Reshaping a minibinder against an RpiR-type helix-turn-helix domain

A phenylalanine on a helix, with several arginines around it, marks the binding site on our target, an HTH rpiR-type domain-containing protein from Hyphomicrobiales. Every structure and binding outcome here is a computational estimate, and none has been measured.

Target: MKASEATRRPCDVTELRGMVASRTLRLPKQLEQVARKALARPDLVAFGSARSVATACSVSPTTVTRLATVLGFESFRDLKAFFQQHLRSVRHS

Starting binder: SSEEIIELLRELIKLKKELYEESPDSEEIQEILRERINERRQLLRELESSEDGEYMEEEDVRDFFEGQIEYFEVLGGDEDSEAIKRIKRFLDQ

Backbone model:
């Protein structure tokens, strides 16, 4: 399943990582910055706020919340939960 | 108060070092823990070298410690419940 073709929302962080690495998911430059940072540091999103993530990425908080919407999440909180679930899963691997 | 923030941060660094020693096999979690410890140490240095705790806005302090609670809830164990309680008491002041 591809977020850009069917539902926008990747099934998990592994899928999102692959989509960004292969350039299947095409994002405006600032949104790509946030996505790449989030993939390198999932904890920044999982345990942060739109404001703290924006600071870490040198973008506006609106850019961070817009990434969530573009990826098919209803809110930053839903994107945050998506990354929290990722961290739970890799802790047990 | 800035002294209380510094004290909490010292305790968090100590706890994260203990978690780092017990890290799962995942290289992703190990790298995240290492980076978080380094970031907390850097923050501590900045707070200690300043004569004031005004380095962090109240909203930023709240965001930081709320994120720390979430970190323990997602990645921590039962032993971290006292740290969570102490942080919550601090935030309620």
């Amino acid at each position: 399943m591809k977020a850009s073709e069917a539902t926008r929302r990747p099934c998990d962080v592994t899928e999102l990582r692959g989509m960004v690495a292969s350039r299947t998911l095409r994002l405006p430059k600032q949104l790509e910055q946030v996505a790449r940072k989030a993939l390198a540091r999932p904890d920044l999103v999982a345990f942060g706020s739109a404001r703290s993530v924006a600071t870490a990425c040198s973008v506006s908080p609106t850019t961070v919340t817009r990434l969530a919407t573009v990826l098919g999440f209803e809110s930053f909180r839903d994107l945050k939960a998506f990354f929290q679930q990722h961290l739970r899963s890799v802790r047990h691997s | 108060s800035s002294e209380e923030i510094i004290e909490l941060l010292r305790e968090l660094i100590k706890l994260k070092k203990e978690l780092y020693e017990e890290s799962p096999d995942s290289e992703e979690i190990q790298e995240i823990l290492r980076e978080r410890i380094n970031e907390r140490r850097q923050l501590l240095r900045e707070l200690e070298s300043s004569e004031d705790g005004e380095y962090m806005e109240e909203e930023d302090v709240r965001d930081f410690f709320e994120g720390q609670i979430e970190y323990f809830e997602v990645l921590g164990g039962d032993e971290d419940s006292e740290a969570i309680k102490r942080i919550k008491r601090f935030l309620d002041q």

The 93-residue starting binder meets the target through its second and third helices and is the first running best. All mutations are in the binder.

Variant 1 makes D63E and G67S in helix 3. Asp63 hydrogen-bonds to the target's Ser49 and forms a salt bridge with its Arg51, while Gly67 grazes its Phe47. Could you say whether this change favours binding?

Result: No, it is predicted to be unfavourable. Glu63 keeps the hydrogen bond and Ser67 adds one to the Phe47 backbone, but the binder's positions 60 and 63 both lose their salt bridges to Arg51, which probably outweighs the gain.

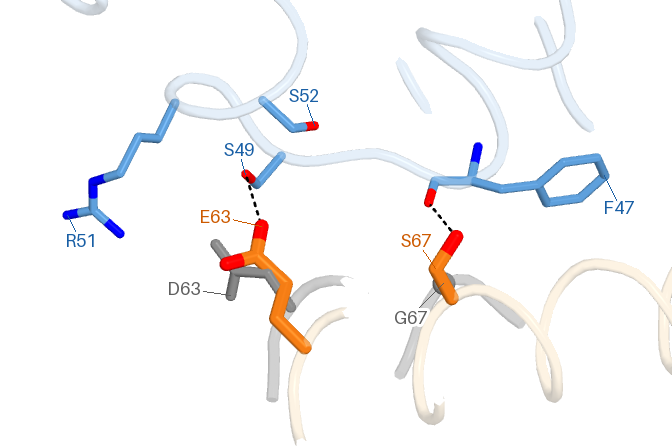
D63E and G67S near the target's Phe47, Ser49 and Arg51, with old side chains gray, new ones orange and target residues blue. Each close-up shows one of several predicted models, with close polar atoms joined by dashes; the text follows the consensus of the predictions, so the two can differ.

Variant 2 makes E28Y and G67W. Glu28, in helix 2, hydrogen-bonds to and rests against the target's His86, and Gly67 lies beside its Phe47. Does this variant enhance binding?

Result: No, predicted binding falls sharply. No reliable pose emerges. Tryptophan may not fit in glycine's space, though losing Glu28 could also be responsible.

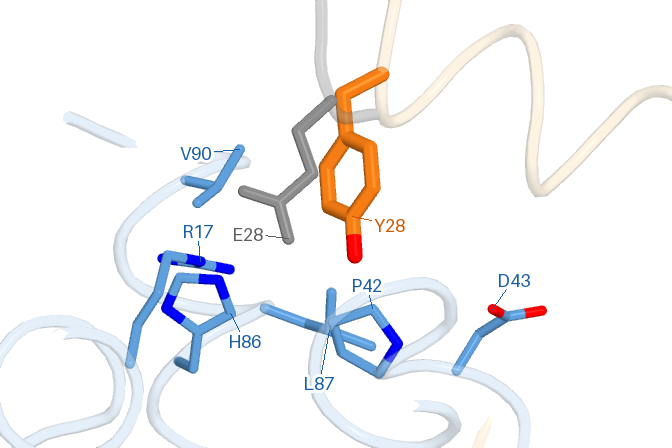
E28Y near the target's His86, Leu87 and Val90.

Variant 3 makes S26N and Y71M. Ser26, in a loop, brushes the target's Val90 and Ser93, and Tyr71, in helix 3, packs against its Phe47. Is this a stronger or weaker binder than the running best?

Result: Stronger, by prediction, so it becomes the running best. Asn26 hydrogen-bonds to the Val90 backbone, and Met71 still covers Phe47. Other contacts shift, with the binder's Val74 gaining the target's Leu87 and Asp63 losing its hydrogen bond. The new backbone bond or methionine's flexibility may explain the gain.

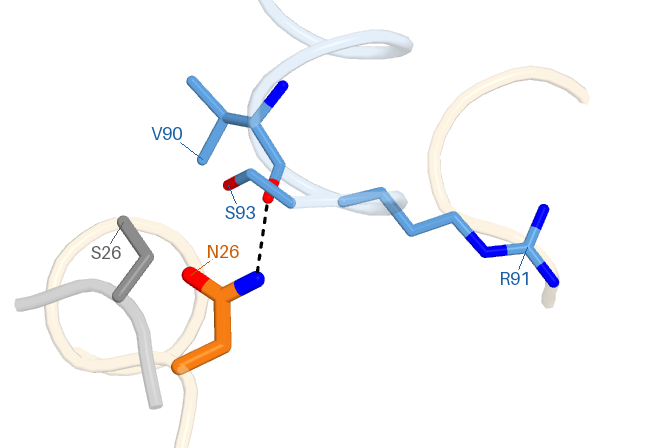
S26N near the target's Val90, Arg91 and Ser93.

Variant 4 makes I32N and E70G. Ile32, in helix 2, packs against the target's Asp43, and Glu70, in helix 3, forms a salt bridge with its Lys80. Is the change favourable?

Result: No, it is predicted to be very unfavourable. The model cannot place the binder with confidence. Asparagine removes a nonpolar surface and glycine tends to loosen helices, so either could be the cause.

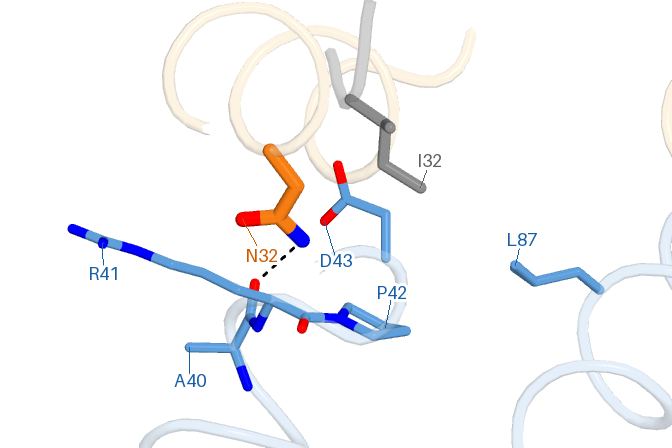
I32N near the target's Pro42, Asp43 and Leu87.

Variant 5 makes E70A and V74I. Glu70 pairs with the target's Lys80, and Val74, a turn further along, nestles among its Phe47, Gln84, Leu87 and Arg88. Does this enhance binding?

Result: No, it reduces computed binding. Ile74 keeps all four neighbours and adds a backbone hydrogen bond to the target's Arg91, while Ala70 only grazes Phe47. The lost salt bridge may cost something here, but neither mutation is isolated.

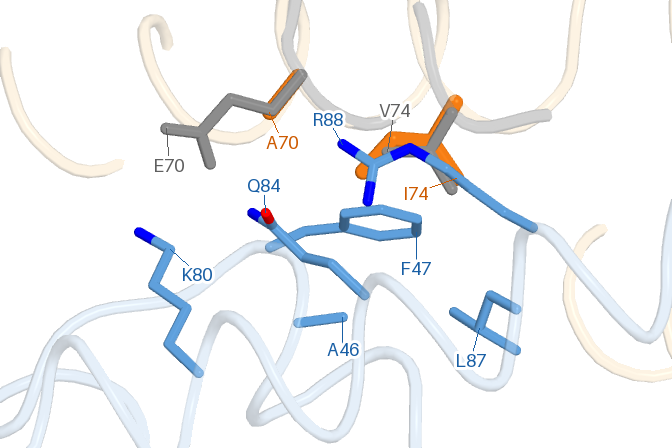
V74I and E70A near the target's Phe47, Lys80, Gln84, Leu87 and Arg88.

Variant 6 makes E70L and V74L, replacing the same salt-bridging glutamate and nestled valine. Is it stronger or weaker than the running best?

Result: Much weaker, as modelled. Leu70 trades Lys80 for the target's Phe47, and Leu74 keeps Phe47 and Gln84 but loses Leu87 and Arg88. Leucine branches further from the backbone than valine and may fit this hollow poorly.

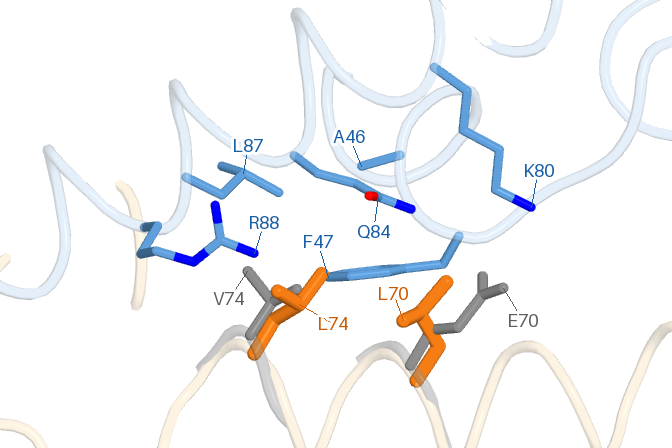
V74L and E70L near the target's Phe47, Lys80, Gln84, Leu87 and Arg88.

Variant 7 makes V74I and R89E. Val74 sits in its hollow beside the target's Phe47, while Arg89, in helix 4, has no lasting target contact. Would you call this change favourable?

Result: Neutral, by prediction, so the running best stays. Ile74 keeps valine's packing and again bonds to the target's Arg91 through its backbone, while Glu89 makes no stable contact. Isoleucine shares valine's branching near the backbone, which may let it fit similarly.

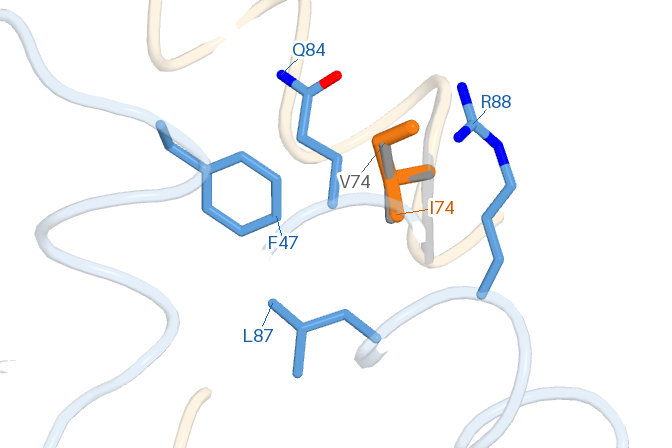
V74I among the target's Phe47, Gln84, Leu87 and Arg88.

Variant 8 makes E35L and V74I. Glu35, in helix 2, both packs and forms a salt bridge with the target's Arg41, and Val74 occupies the hollow. Does this enhance binding?

Result: No, predicted binding is essentially unaltered. Leu35 still lies against Arg41, and Ile74 retains valine's neighbours. This salt bridge appears dispensable, perhaps because packing replaces it.

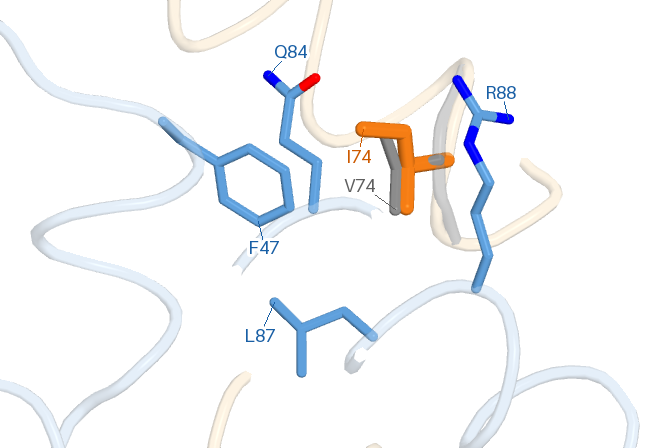
V74I beside the target's Phe47, Gln84, Leu87 and Arg88.

Variant 9 makes D63I and V74K. Asp63 now only skims the target's Ser49, and Val74 fills the hollow. Is this binder stronger or weaker?

Result: Far weaker, in the prediction. The binder docks differently, with Ile63 against the target's Leu87, Arg88 and Arg91 and Lys74 without a lasting contact. A positive charge probably suits a partly nonpolar, arginine-edged hollow badly, though Ile63 may also encourage the move.

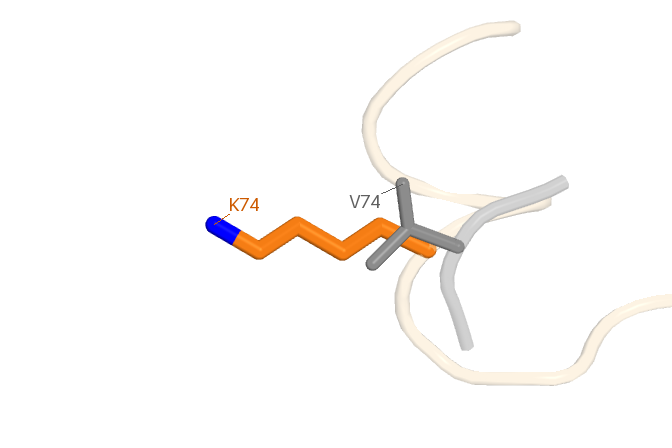
V74K, with the earlier binder overlaid on the variant's pose and no target residue near enough to draw.

Variant 10 makes E70M and M71E. Glu70 pairs with the target's Lys80, and Met71 covers its Phe47. Is this exchange favourable?

Result: No, it is computed to be strongly unfavourable. Both new residues touch Phe47. The binder's Glu73 gains a salt bridge to the target's Arg88, but its Asp60 loses the one to Arg51. Pressing a carboxylate against an aromatic ring is plausibly costly, since it gives up water without gaining a charged partner.

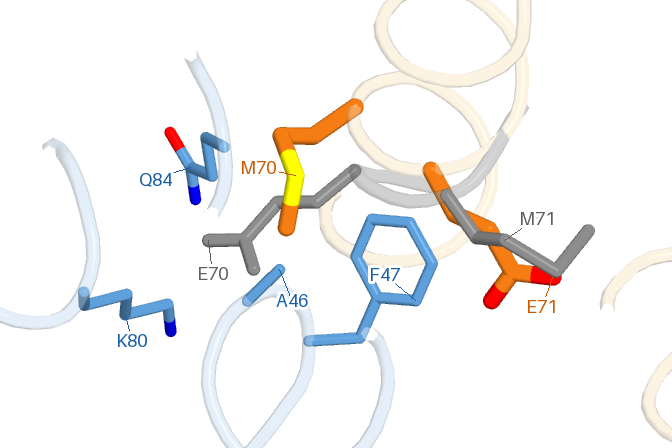
E70M and M71E near the target's Phe47, Lys80 and Gln84.

Variant 11 makes N26T and I32E. Asn26 bonds to the backbone of the target's Val90, and Ile32 rests on its Asp43. Does this enhance binding?

Result: No, it greatly reduces predicted binding. The model finds no dependable arrangement. Glu32 would put a negative charge beside Asp43, and threonine may not reproduce asparagine's bond.

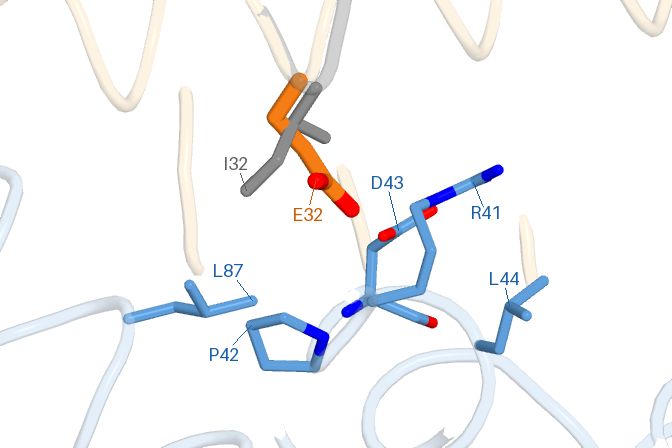
I32E, overlaid on the earlier design's pose, near the target's Arg41, Pro42 and Asp43.

Variant 12 makes I32V and L75Y. Ile32 contacts the target's Asp43, and Leu75, in helix 3, leans on its Phe47. Is it stronger or weaker than the running best?

Result: Much weaker, by computation. The docking is again uncertain. Tyrosine may crowd Phe47, or valine may be too short at position 32.

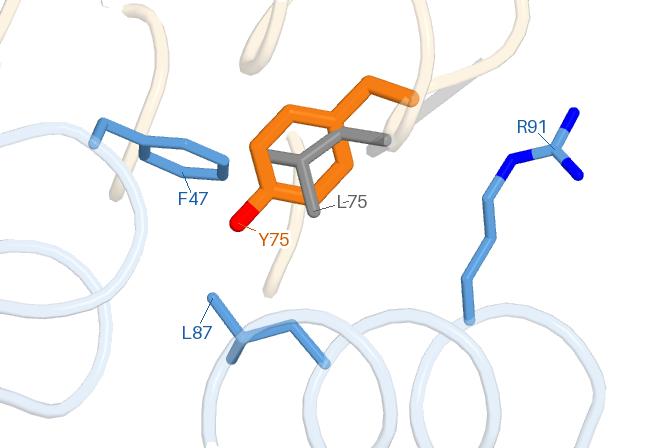
L75Y near the target's Phe47, Leu87 and Arg91.

Variant 13 makes K16E and E70A. Lys16, in helix 1, has no lasting target contact, and Glu70 pairs with the target's Lys80. Could you say whether this is favourable?

Result: Yes, it is predicted to be favourable and becomes the running best. Ala70 lightly touches the target's Phe47 and Gln84, while Glu16 stays clear. The contacts do not explain the gain. E70A also appeared in the weaker variant 5, so its effect may depend on the accompanying mutation.

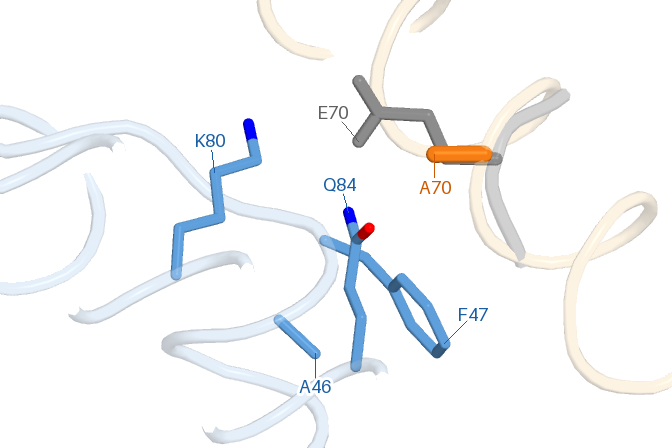
E70A near the target's Phe47, Lys80 and Gln84.

Variant 14 makes E35L and R41E, both in helix 2. Glu35 now only packs against the target's Arg41, and the binder's own Arg41 has no stable target contact. Does this enhance binding?

Result: No, it reduces modelled binding. Leu35 keeps the packing and Glu41 stays out of the interface, leaving no clear explanation. Since variant 8 tolerated E35L, an indirect effect of R41E is possible.

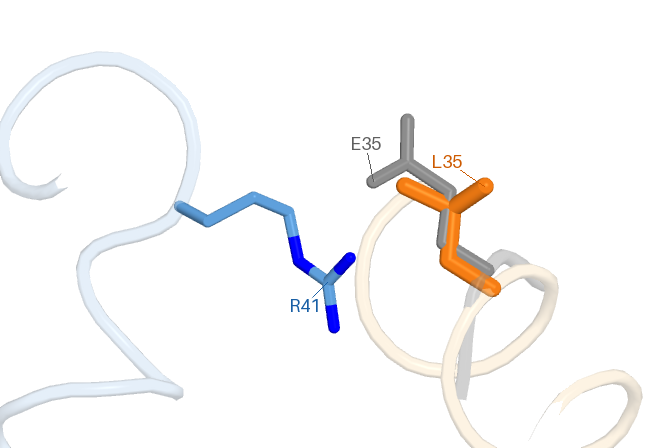
E35L beside the target's Arg41.

Variant 15 makes A70L and V74T. Ala70 skims the target's Phe47 and Gln84, and Val74 sits in the hollow. Is this binder stronger or weaker?

Result: Neither, as it is predicted to be about on par with the running best, which stays. Leu70 makes only glancing contacts, and Thr74 holds the target's Phe47, Leu87 and Arg88 while losing Gln84. Threonine's valine-like shape probably helps, and this outcome points to Leu74 as the likelier problem in variant 6.

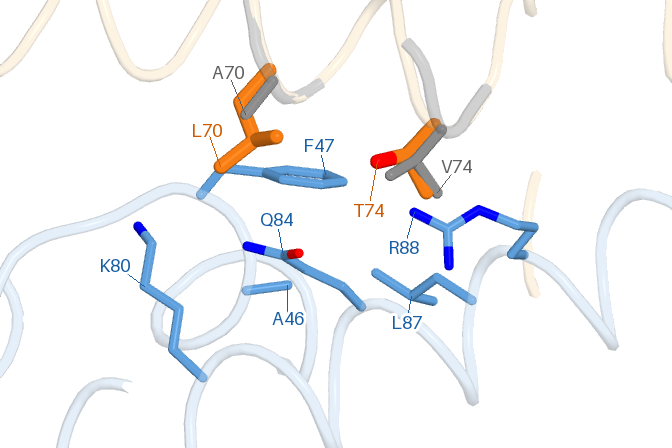
V74T and A70L near the target's Phe47, Gln84, Leu87 and Arg88.

Variant 16 makes E35R and D60Y. Glu35 lies against the target's Arg41, and Asp60, in helix 3, forms a salt bridge with its Arg51. Is the change favourable?

Result: No, it is expected to be unfavourable. Arg35 still packs but brings two positive charges together, and Tyr60 has no lasting contact. The binder's Glu28 also loses its bond to the target's His86. These costs seem to exceed some added packing elsewhere.

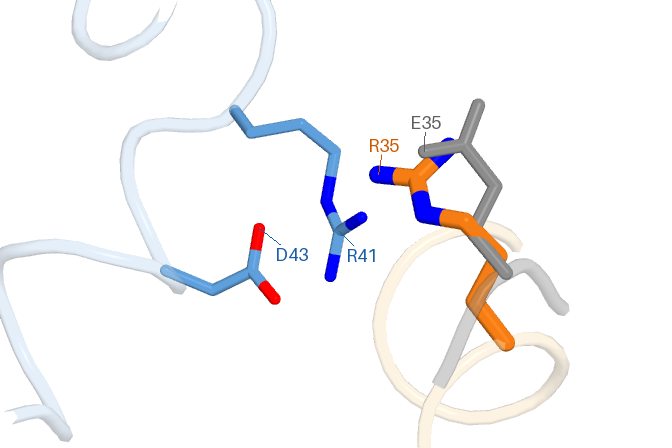
E35R near the target's Arg41 and Asp43.

Variant 17 makes Y55E and V74I. Tyr55, in a loop, has no stable target contact, and Val74 occupies the hollow. Does this enhance binding?

Result: No, computed binding is about the same. Glu55 stays off the interface and Ile74 keeps the same neighbours, so its extra carbon apparently adds little.

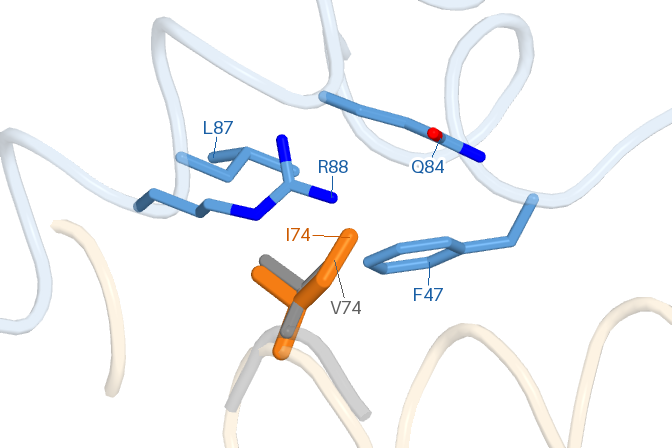
V74I with the target's Phe47, Gln84, Leu87 and Arg88.

The best design overall is variant 13, carrying K16E, S26N, E70A and Y71M. It has a confidently modelled interface and is predicted to bind better than the start.

Final binder: SSEEIIELLRELIKLEKELYEESPDNEEIQEILRERINERRQLLRELESSEDGEYMEEEDVRDFFEGQIAMFEVLGGDEDSEAIKRIKRFLDQ

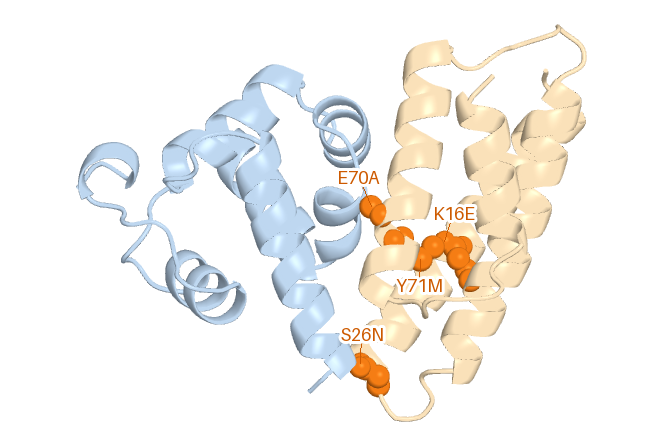
The final complex, with the target pale blue, the binder pale orange and side chains that differ from the start as orange spheres.

The predictions favour covering the target's Phe47 with nonpolar side chains, here the binder's Met71, Val74 and Leu75. Position 74 suits a residue branched near the backbone: valine, isoleucine or threonine. Position 70 can be alanine or leucine and need not pair with the target's Lys80. Elsewhere, the favoured design sets Ile32 against the target's Pro42 and Asp43, Asn26 and Ile29 against its Val90, and Glu28 against its His86. Complementary charges complete the interface, with the binder's Glu39, Arg36 and Asp60 meeting the target's Arg41, Asp43 and Arg51 respectively.

The predictions argue against replacing Ile32, placing large aromatics at 28, 67 or 75, a charge at 71, or leucine or lysine at 74. They also discourage facing the target's Arg41 with another arginine or giving up the salt bridge to its Arg51. Because mutations always came in pairs, each of these warnings remains an inference.